Sequence variants of a minibinder against an archaeal dihydroneopterin aldolase

Target, dihydroneopterin aldolase from Archaea: MDIEDRYFKNISSRERVIFEGAITMGALFHQFVGTPVNSENAETLEKSIKEAMELQPCIEEVEVKIDRKMLEEAKSKFNYVSLNGDMLDIRVVSKYADKKAVLRMEYIEELKYPLMYVEDINE

Starting binder: GPPRPFDEDYEVKKLLSKILGYDIKKSDDDMSVSELKKLRSKAQKFIDNPKKYVKLYSKYYSEKLVKATTTLGKAYYQELDYVIKQKQ

Predicted starting complex, target first:
């Protein structure tokens, strides 16, 4: 039995790339929230998040940046903070068939909130 | 391919925590230097032979899973190493 025919034939490839990118971004962002981070491990943690997200189906490319300024400003006597969404800038490229979508998570200063959204959809 | 459900093996933080026997999200502020050094040593043992530990603790094996889990282990080791140095 073909899972695609049974569960996904009612949506287009365009809808599929949005779905796969969105569930990956939301789910894996929450996986990494709370991870200890400081200036010493930030680069390695960025790479770890990228690699973890790229394990998921339909995920072609992930870029992750942790805001170094926020790390320094949040510095405590213990020299680490718990990773949170305010300090993350994430770009996810999902692909299915001939469709690609670019999804973003970034802190929007006007909103004072890390916003997840679809930045672009192309073929 | 079809979407995969959330599986413990694809949640690299859960896999690493299983390998180390410690929830890596927990605060280490109250850990003694001796306790931190033991955890750092476990992380180093994993990093030195990651395929062995992923095969032992995960139902699923792939080189991507090994790589991602190892990179997280390195990030965690770096944090532990820094905290140990600050407490000594």
């Amino acid at each position: 039995m073909d899972i695609e025919d049974r569960y996904f034939k009612n949506i287009s490839s365009r809808e599929r790339v949005i779905f796969e990118g969105a569930i990956t971004m939301g789910a894996l962002f929450h996986q990494f929230v709370g991870t200890p981070v400081n200036s010493e491990n930030a680069e390695t943690l960025e790479k770890s998040i990228k690699e973890a997200m790229e394990l998921q189906p339909c995920i072609e490319e992930v870029e992750v940046k942790i805001d170094r300024k926020m790390l320094e400003e949040a510095k405590s006597k213990f020299n680490y903070v718990s990773l949170n969404g305010d300090m993350l800038d994430i770009r996810v490229v999902s692909k299915y068939a001939d469709k690609k979508a670019v999804l973003r998570m970034e802190y929007i200063e006007e909103l004072k909130y890390p916003l997840m959204y679809v930045e672009d959809i192309n073929e | 391919g079809p979407p995969r459900p959330f599986d413990e093996d694809y949640e690299v933080k859960k896999l690493l925590s299983k390998i180390l026997g410690y929830d890596i999200k927990k605060s280490d502020d109250d850990m003694s230097v001796s306790e931190l050094k033991k955890l750092r040593s476990k992380a180093q043992k994993f990093i030195d032979n990651p395929k062995k530990y992923v095969k032992l603790y995960s139902k699923y094996y792939s080189e991507k899973l090994v790589k991602a889990t190892t990179t997280l282990g390195k990030a965690y080791y770096q944090e532990l190493d820094y905290v140990i140095k600050q407490k000594q």

Nothing here was measured: the structures were computed, and every binding outcome was inferred from them.

Trial 1. The replacement p.Ala75Val enlarged a residue in binder helix 4 that lay against target Thr44 and Leu45 and made a backbone hydrogen bond to target Asn41. The variant was predicted to be a better binder than the starting design and became the parent, the best design so far and the basis for further replacements. Val75 still met Thr44 and Leu45 but lost the hydrogen bond, while binder Ala68 reached target Leu55. These contacts did not clearly explain the gain.

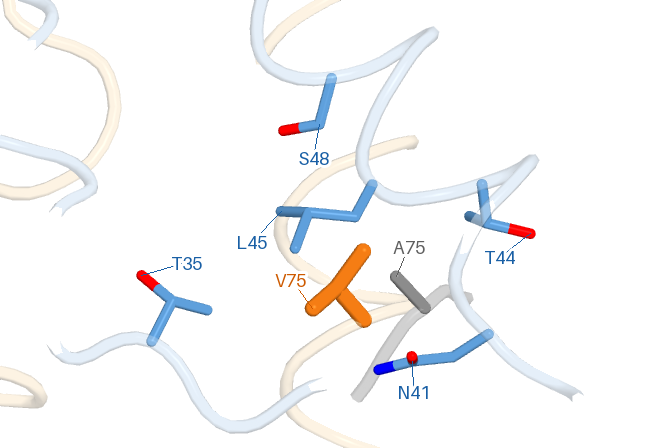
Binder p.Ala75Val near target Asn41, Thr44 and Leu45, with the old side chain in gray, the new one in orange and target residues in blue. Each close-up shows one of several predicted models, with close polar atoms joined by dashes; only those that persist from model to model count as bonds in the text.

Trial 2. In helix 4, p.Leu72Gln replaced a leucine that only grazed target Phe32 and Ser48. According to the model, it likely diminished binding greatly, and the parent was kept. The variant could not be placed reliably on the target. A polar amide may have been a poor substitute for a hydrophobic side chain beside the Phe32 ring.

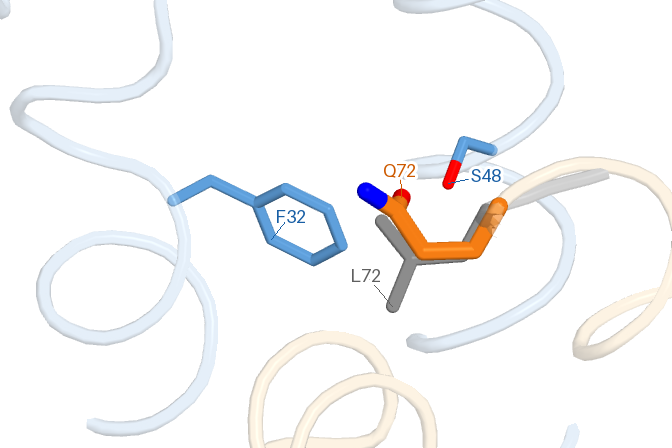
Binder p.Leu72Gln, overlaid on the parent's pose, with target Phe32 and Ser48.

Trial 3. The replacement p.Ala68Gly removed a helix 4 methyl group that rested on target Glu51 and Leu55. The predicted result was much poorer binding, so the parent stood. No dependable bound arrangement emerged. Glycine offers no side chain for packing and tends to destabilize helices, and either effect could have contributed.

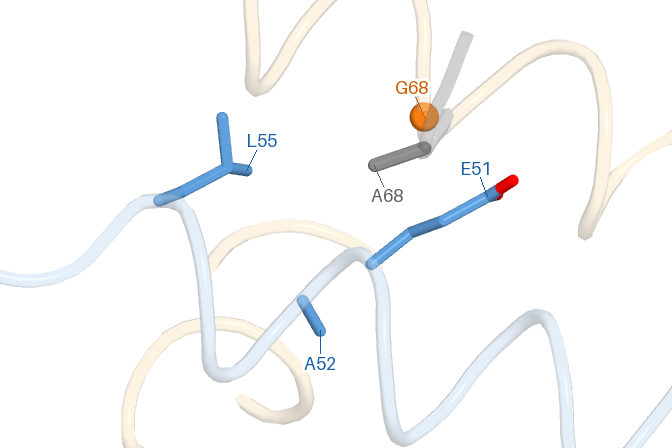
Binder p.Ala68Gly, overlaid on the parent's pose, with target Glu51, Ala52 and Leu55.

Trial 4. The pair p.Arg4Tyr + p.Val75Ala altered the binder's N-terminal loop and helix 4. Arg4 had touched target Phe8 and Pro57 and formed a salt bridge with target Glu20, close to the like charge of target Arg16; Val75 had touched target Thr44 and Leu45. The variant was modelled as a poorer binder than the parent and was set aside. Tyr4 lay against target Ile3, Glu4 and Phe8, and Ala75 retained only Thr44. Losing the salt bridge may have mattered, but the effects of the two replacements could not be separated.

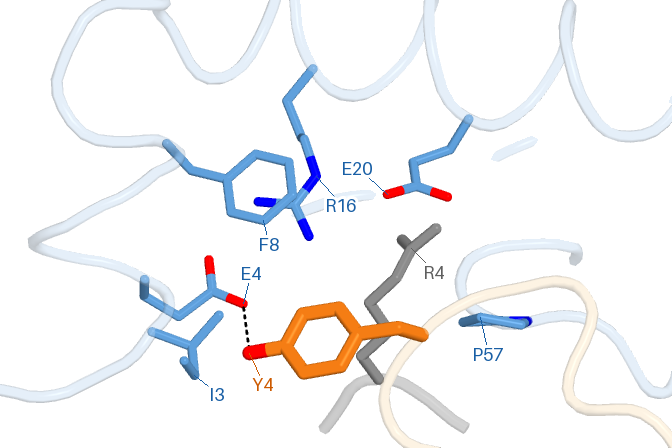
Binder p.Arg4Tyr with target Ile3, Glu4, Phe8, Arg16, Glu20 and Pro57.

Trial 5. The replacement p.Tyr10Asn shortened a binder loop residue that brushed target Leu55 and Gln56. The model suggested little or no effect on binding, and the parent was retained. Asn10 had no persistent partner on the target, so the aromatic ring had probably contributed little.

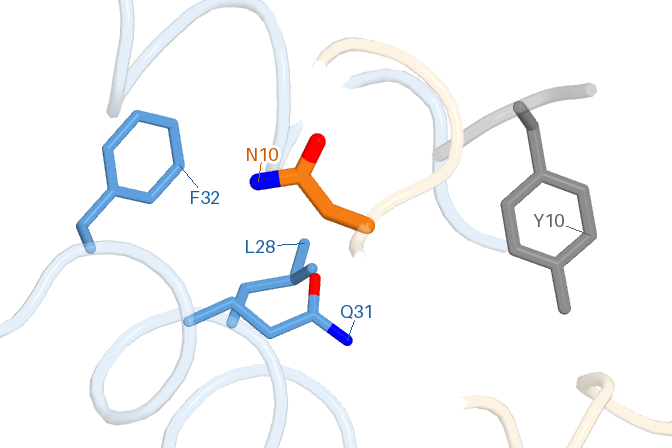
Binder p.Tyr10Asn, with the parent overlaid on the variant's pose, near target Leu28, Gln31 and Phe32.

Trial 6. The pair p.Lys13Leu + p.Lys67Phe made two binder lysines hydrophobic. Lys13, in helix 1, had lain along target Gln31 and hydrogen-bonded to its backbone and to target Thr35; Lys67, in helix 4, had leaned on target Glu51 and formed a salt bridge with it. The computed outcome was much poorer binding, and neither replacement was kept. The binder's position on the target became uncertain. Neither new side chain could supply those polar interactions, a plausible cause that could not be assigned to one site.

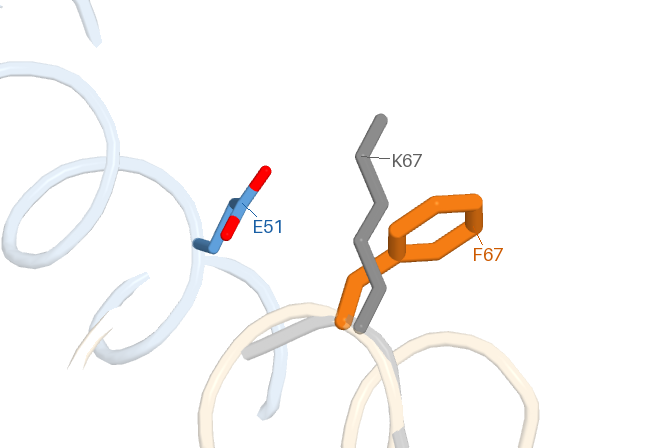
Binder p.Lys67Phe, overlaid on the parent's pose, with target Glu51.

Trial 7. In helix 4, p.Lys74Leu replaced a lysine in marginal contact with target Thr44. This variant was expected to be a far poorer binder than the parent and was dropped. It yielded no trustworthy complex. So faint a contact did not explain so large a loss, although an indirect effect of making a charged position hydrophobic was possible.

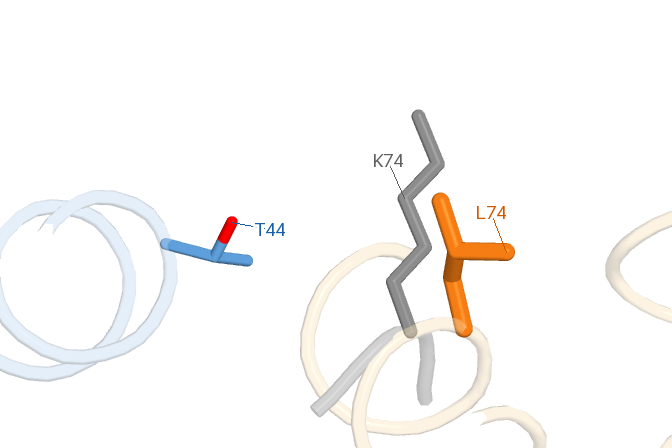
Binder p.Lys74Leu, overlaid on the parent's pose, with target Thr44.

Trial 8. The replacement p.Glu79Phe put an aromatic ring in place of a helix 4 glutamate that abutted target Pro36. By the model's account it likely enhanced binding, and the variant became the parent. Phe79 contacted both Pro36 and target Tyr80. Binder Tyr76 also settled against target Thr35 and Pro36, and binder Val12 against target Ala52. The proline and tyrosine rings probably offered a surface better suited to a nonpolar ring than to a carboxylate, which is costly to remove from water.

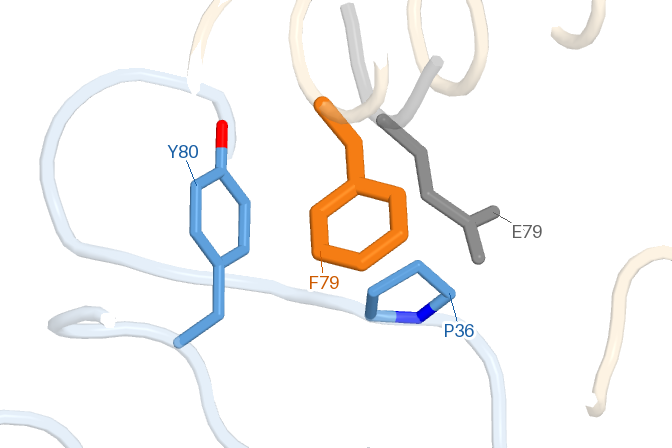
Binder p.Glu79Phe with target Pro36 and Tyr80.

Trial 9. The pair p.Lys13Trp + p.Lys64Met changed binder helices 1 and 4. Lys13 had rested on target Gln31, with hydrogen bonds involving the backbone of each residue, whereas Lys64 had scarcely reached target Leu55. Overall, the prediction was poorer binding, and the parent remained. Trp13 stayed against Gln31 without the hydrogen bonds, Met64 met target Glu54 and Leu55, and binder Tyr76 left target Thr35 and Pro36. The added packing apparently did not offset the losses, though neither replacement was tested alone.

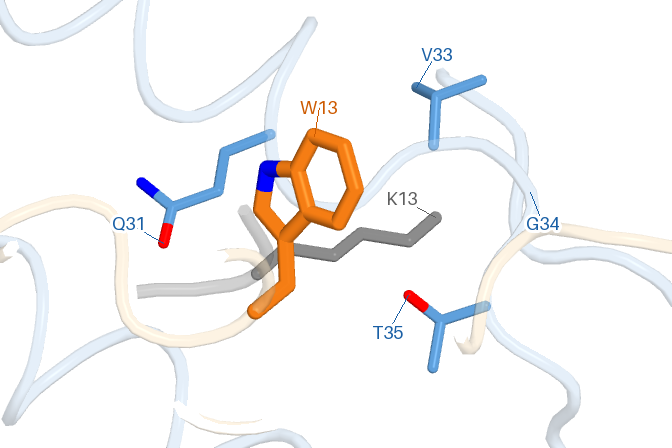
Binder p.Lys13Trp with target Gln31, Val33, Gly34 and Thr35.

Trial 10. Late in helix 4, p.Tyr82Ser replaced a tyrosine that contacted target Phe78, Asn79 and Tyr80 and hydrogen-bonded to the Phe78 backbone. The variant was predicted to bind better than the parent and succeeded it. Ser82 formed a hydrogen bond with target Asn38, binder Asp28 engaged target Tyr80, and the backbone bond from binder position 75 to target Asn41 returned. A small polar side chain may have let this end of the helix seat more comfortably than the bulky ring had.

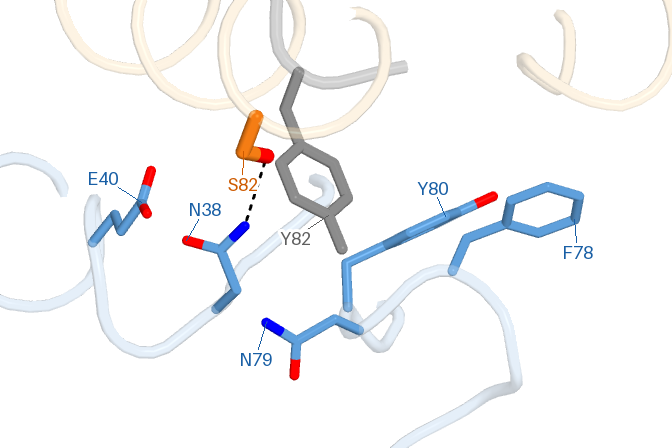
Binder p.Tyr82Ser with target Asn38, Glu40, Phe78, Asn79 and Tyr80.

Trial 11. The replacement p.Asp9Ala removed the charge from a binder loop residue with no lasting target contact. The model indicated that binding was likely unaffected, and the replacement was not carried forward. Ala9 touched target Gln56, but this small added contact was presumably worth little.

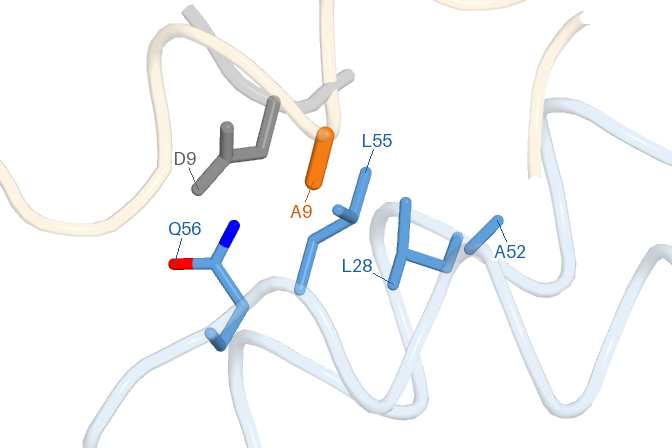
Binder p.Asp9Ala with target Leu28, Ala52, Leu55 and Gln56.

Trial 12. In helix 4, p.Val75Ala restored the starting residue where valine had met target Thr44 and Leu45 and made a backbone hydrogen bond to target Asn41. The predicted result was improved binding, making this variant the parent. Ala75 preserved those contacts, while binder Leu72 gained target Phe32 and binder Lys13 gained target Thr35 and a hydrogen bond to the target Val33 backbone. Binder Asp28 loosened from target Tyr80. Because trial 1 had favored valine, the preferred size probably depended on the surroundings, which now included binder Phe79 and Ser82 on the same helical face.

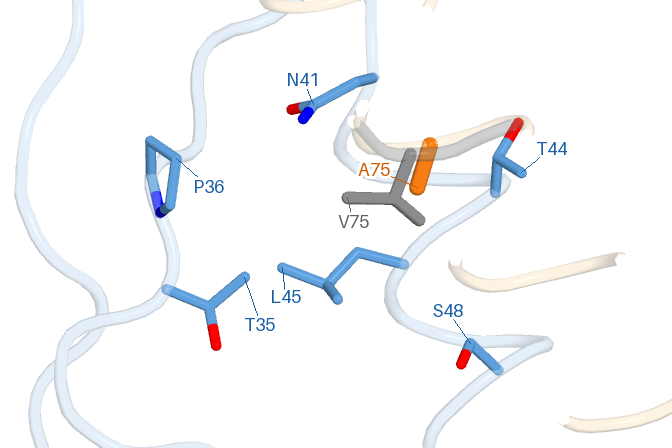
Binder p.Val75Ala with target Asn41, Thr44, Leu45 and neighboring residues.

Trial 13. The pair p.Glu11Asn + p.Asp28Val neutralized two acidic binder loop residues that lightly touched target Gln31 and Tyr80, respectively. The variant was modelled as a better binder than the parent, and both replacements were carried forward. Asn11 sat against Gln31, while Val28 still only skimmed Tyr80. Binder Lys25 gained hydrogen bonds to the backbone of target Gln31 and Val33 and a contact with target Gly34, although binder Lys13 lost some of its hold on that segment. Removing negative charge may have eased the approach of these loops, but neither replacement could be credited individually.

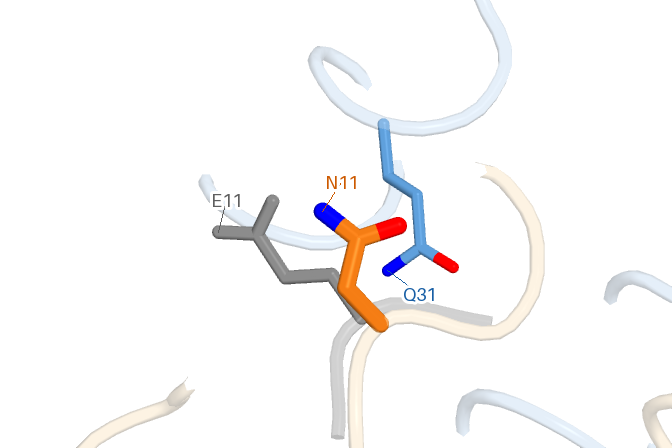
Binder p.Glu11Asn with target Gln31.

Trial 14. The replacement p.Lys67Tyr removed the helix 4 lysine that lay against target Glu51 in a salt bridge. According to the model, it likely made no appreciable difference to binding, and the parent was kept. Tyr67 found no consistent target contact. The salt bridge therefore seemed dispensable in this parent, perhaps because water screened it. This cast some suspicion on the loss of binder Lys13 in trial 6, although both the parent and the aromatic residue differed there.

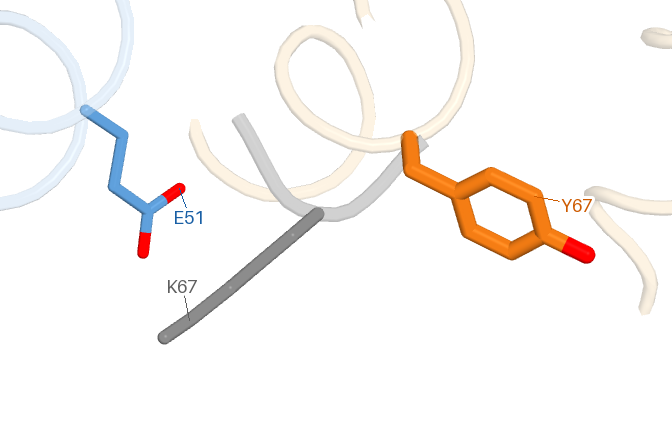
Binder p.Lys67Tyr with target Glu51.

Trial 15. In helix 4, p.Phe79Gln exchanged the ring lying on target Pro36 and Tyr80 for a polar amide. The computed verdict was much poorer binding, so Phe79 stayed. Gln79 reached the same target residues, binder Val83 gained Tyr80, and binder Val12 lost target Ala52. Since phenylalanine outranked both glutamate and glutamine here, the patch probably rewarded a broad nonpolar face more than mere proximity.

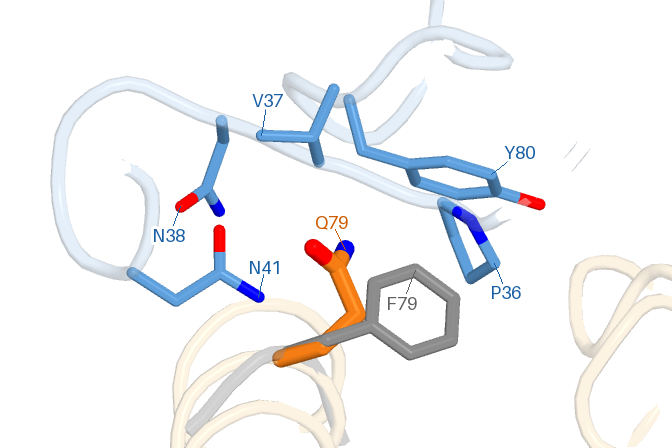
Binder p.Phe79Gln with target Pro36, Val37, Asn38, Asn41 and Tyr80.

Trial 16. The replacement p.Ser27Val altered a binder loop serine in glancing contact with target Tyr80. The variant was expected to bind on par with the parent and was not adopted. Val27 remained at the fringe of Tyr80, although binder Val28 now leaned on that residue and made a backbone hydrogen bond to it. The side chain at position 27 appeared to matter little.

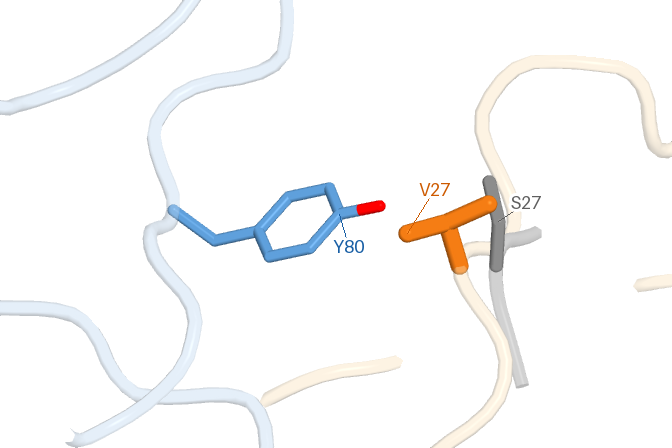
Binder p.Ser27Val with target Tyr80.

Trial 17. The pair p.Asp29Asn + p.Ala75Leu changed a binder loop and helix 4. Asp29 had touched target Phe78 and Tyr80 and hydrogen-bonded to the latter; Ala75 had contacted target Thr44 and Leu45, with a backbone hydrogen bond to target Asn41. The model indicated that binding was likely greatly diminished, and the parent stood. Asn29 held no stable contact, and Leu75 touched Asn41, Thr44 and Leu45 without the hydrogen bond. Binder Lys25 also lost its bonds to the backbone of target Gln31 and Val33. A released loop, a crowded helix or both could have been responsible.

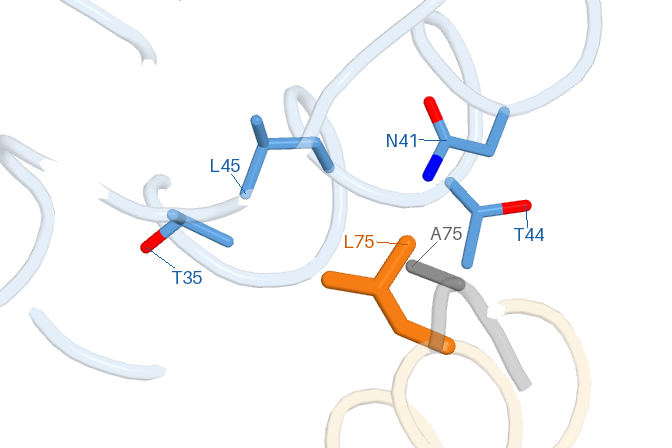
Binder p.Ala75Leu in the double variant, with target Thr35, Asn41, Thr44 and Leu45.

Trial 18. The replacement p.Ala75Leu was made alone, at the helix 4 alanine that faced target Asn41, Thr44 and Leu45. The prediction was much poorer binding, and the parent was retained. Leu75 again touched these residues but lost the backbone hydrogen bond to Asn41. Farther away, binder Phe6 left target Ala27, and binder Lys25 lost its bonds to the backbone of target His30 and Gln31. Leucine alone thus sufficed for a large predicted loss, probably because it was too bulky for the site and displaced the binder.

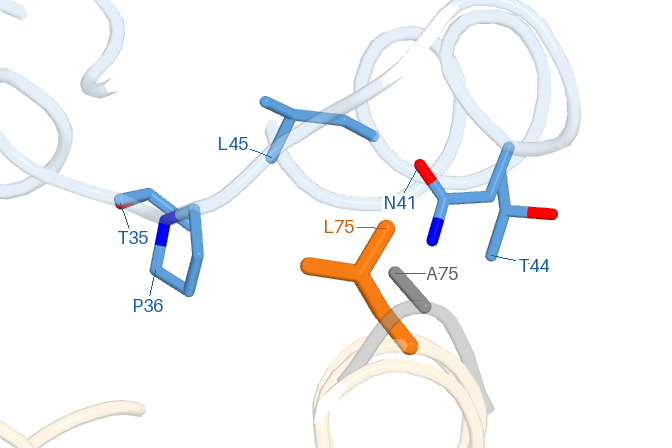
Binder p.Ala75Leu with target Thr35, Pro36, Asn41, Thr44 and Leu45.

The best design overall was that of trial 13, which differed from the start by p.Glu11Asn + p.Asp28Val + p.Glu79Phe + p.Tyr82Ser. It was predicted to bind far better than the starting design, and its interface was modelled with confidence.

Final binder: GPPRPFDEDYNVKKLLSKILGYDIKKSVDDMSVSELKKLRSKAQKFIDNPKKYVKLYSKYYSEKLVKATTTLGKAYYQFLDSVIKQKQ

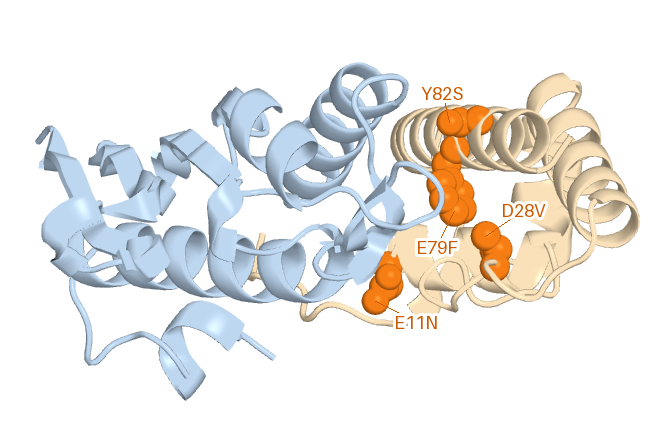
The whole final complex, with the target in pale blue, the binder in pale orange and the side chains that differ from the start as orange spheres.

Taken together, the predictions favored a binder whose helix 4 carried most of the interface with a closely fitted mix of small and hydrophobic side chains. They preferred phenylalanine at binder position 79 against target Pro36 and Tyr80, leucine at 72 beside target Phe32 and Ser48, and alanine at 68 against target Glu51. Binder position 75, facing target Thr44 and Leu45, suited a small residue: valine in the starting background, but alanine once Phe79 and Ser82 were present. At binder position 82, a serine bonded to target Asn38 was preferred to tyrosine.

Outside that helix, binder Asn11, Val12, Lys13 and Lys25 held the target segment from His30 to Gly34, largely through hydrogen bonds involving backbone atoms, and binder Asp29 met target Phe78 and Tyr80. Neutral residues at binder positions 11 and 28 were favored as a pair, while the single replacements at 9, 10, 27 and 67 made little predicted difference. The predictions argued against glutamate or glutamine at 79, glutamine at 72, glycine at 68 and leucine at 74 or 75. They also favored keeping binder Lys13, though less firmly, because it was only ever replaced alongside another residue.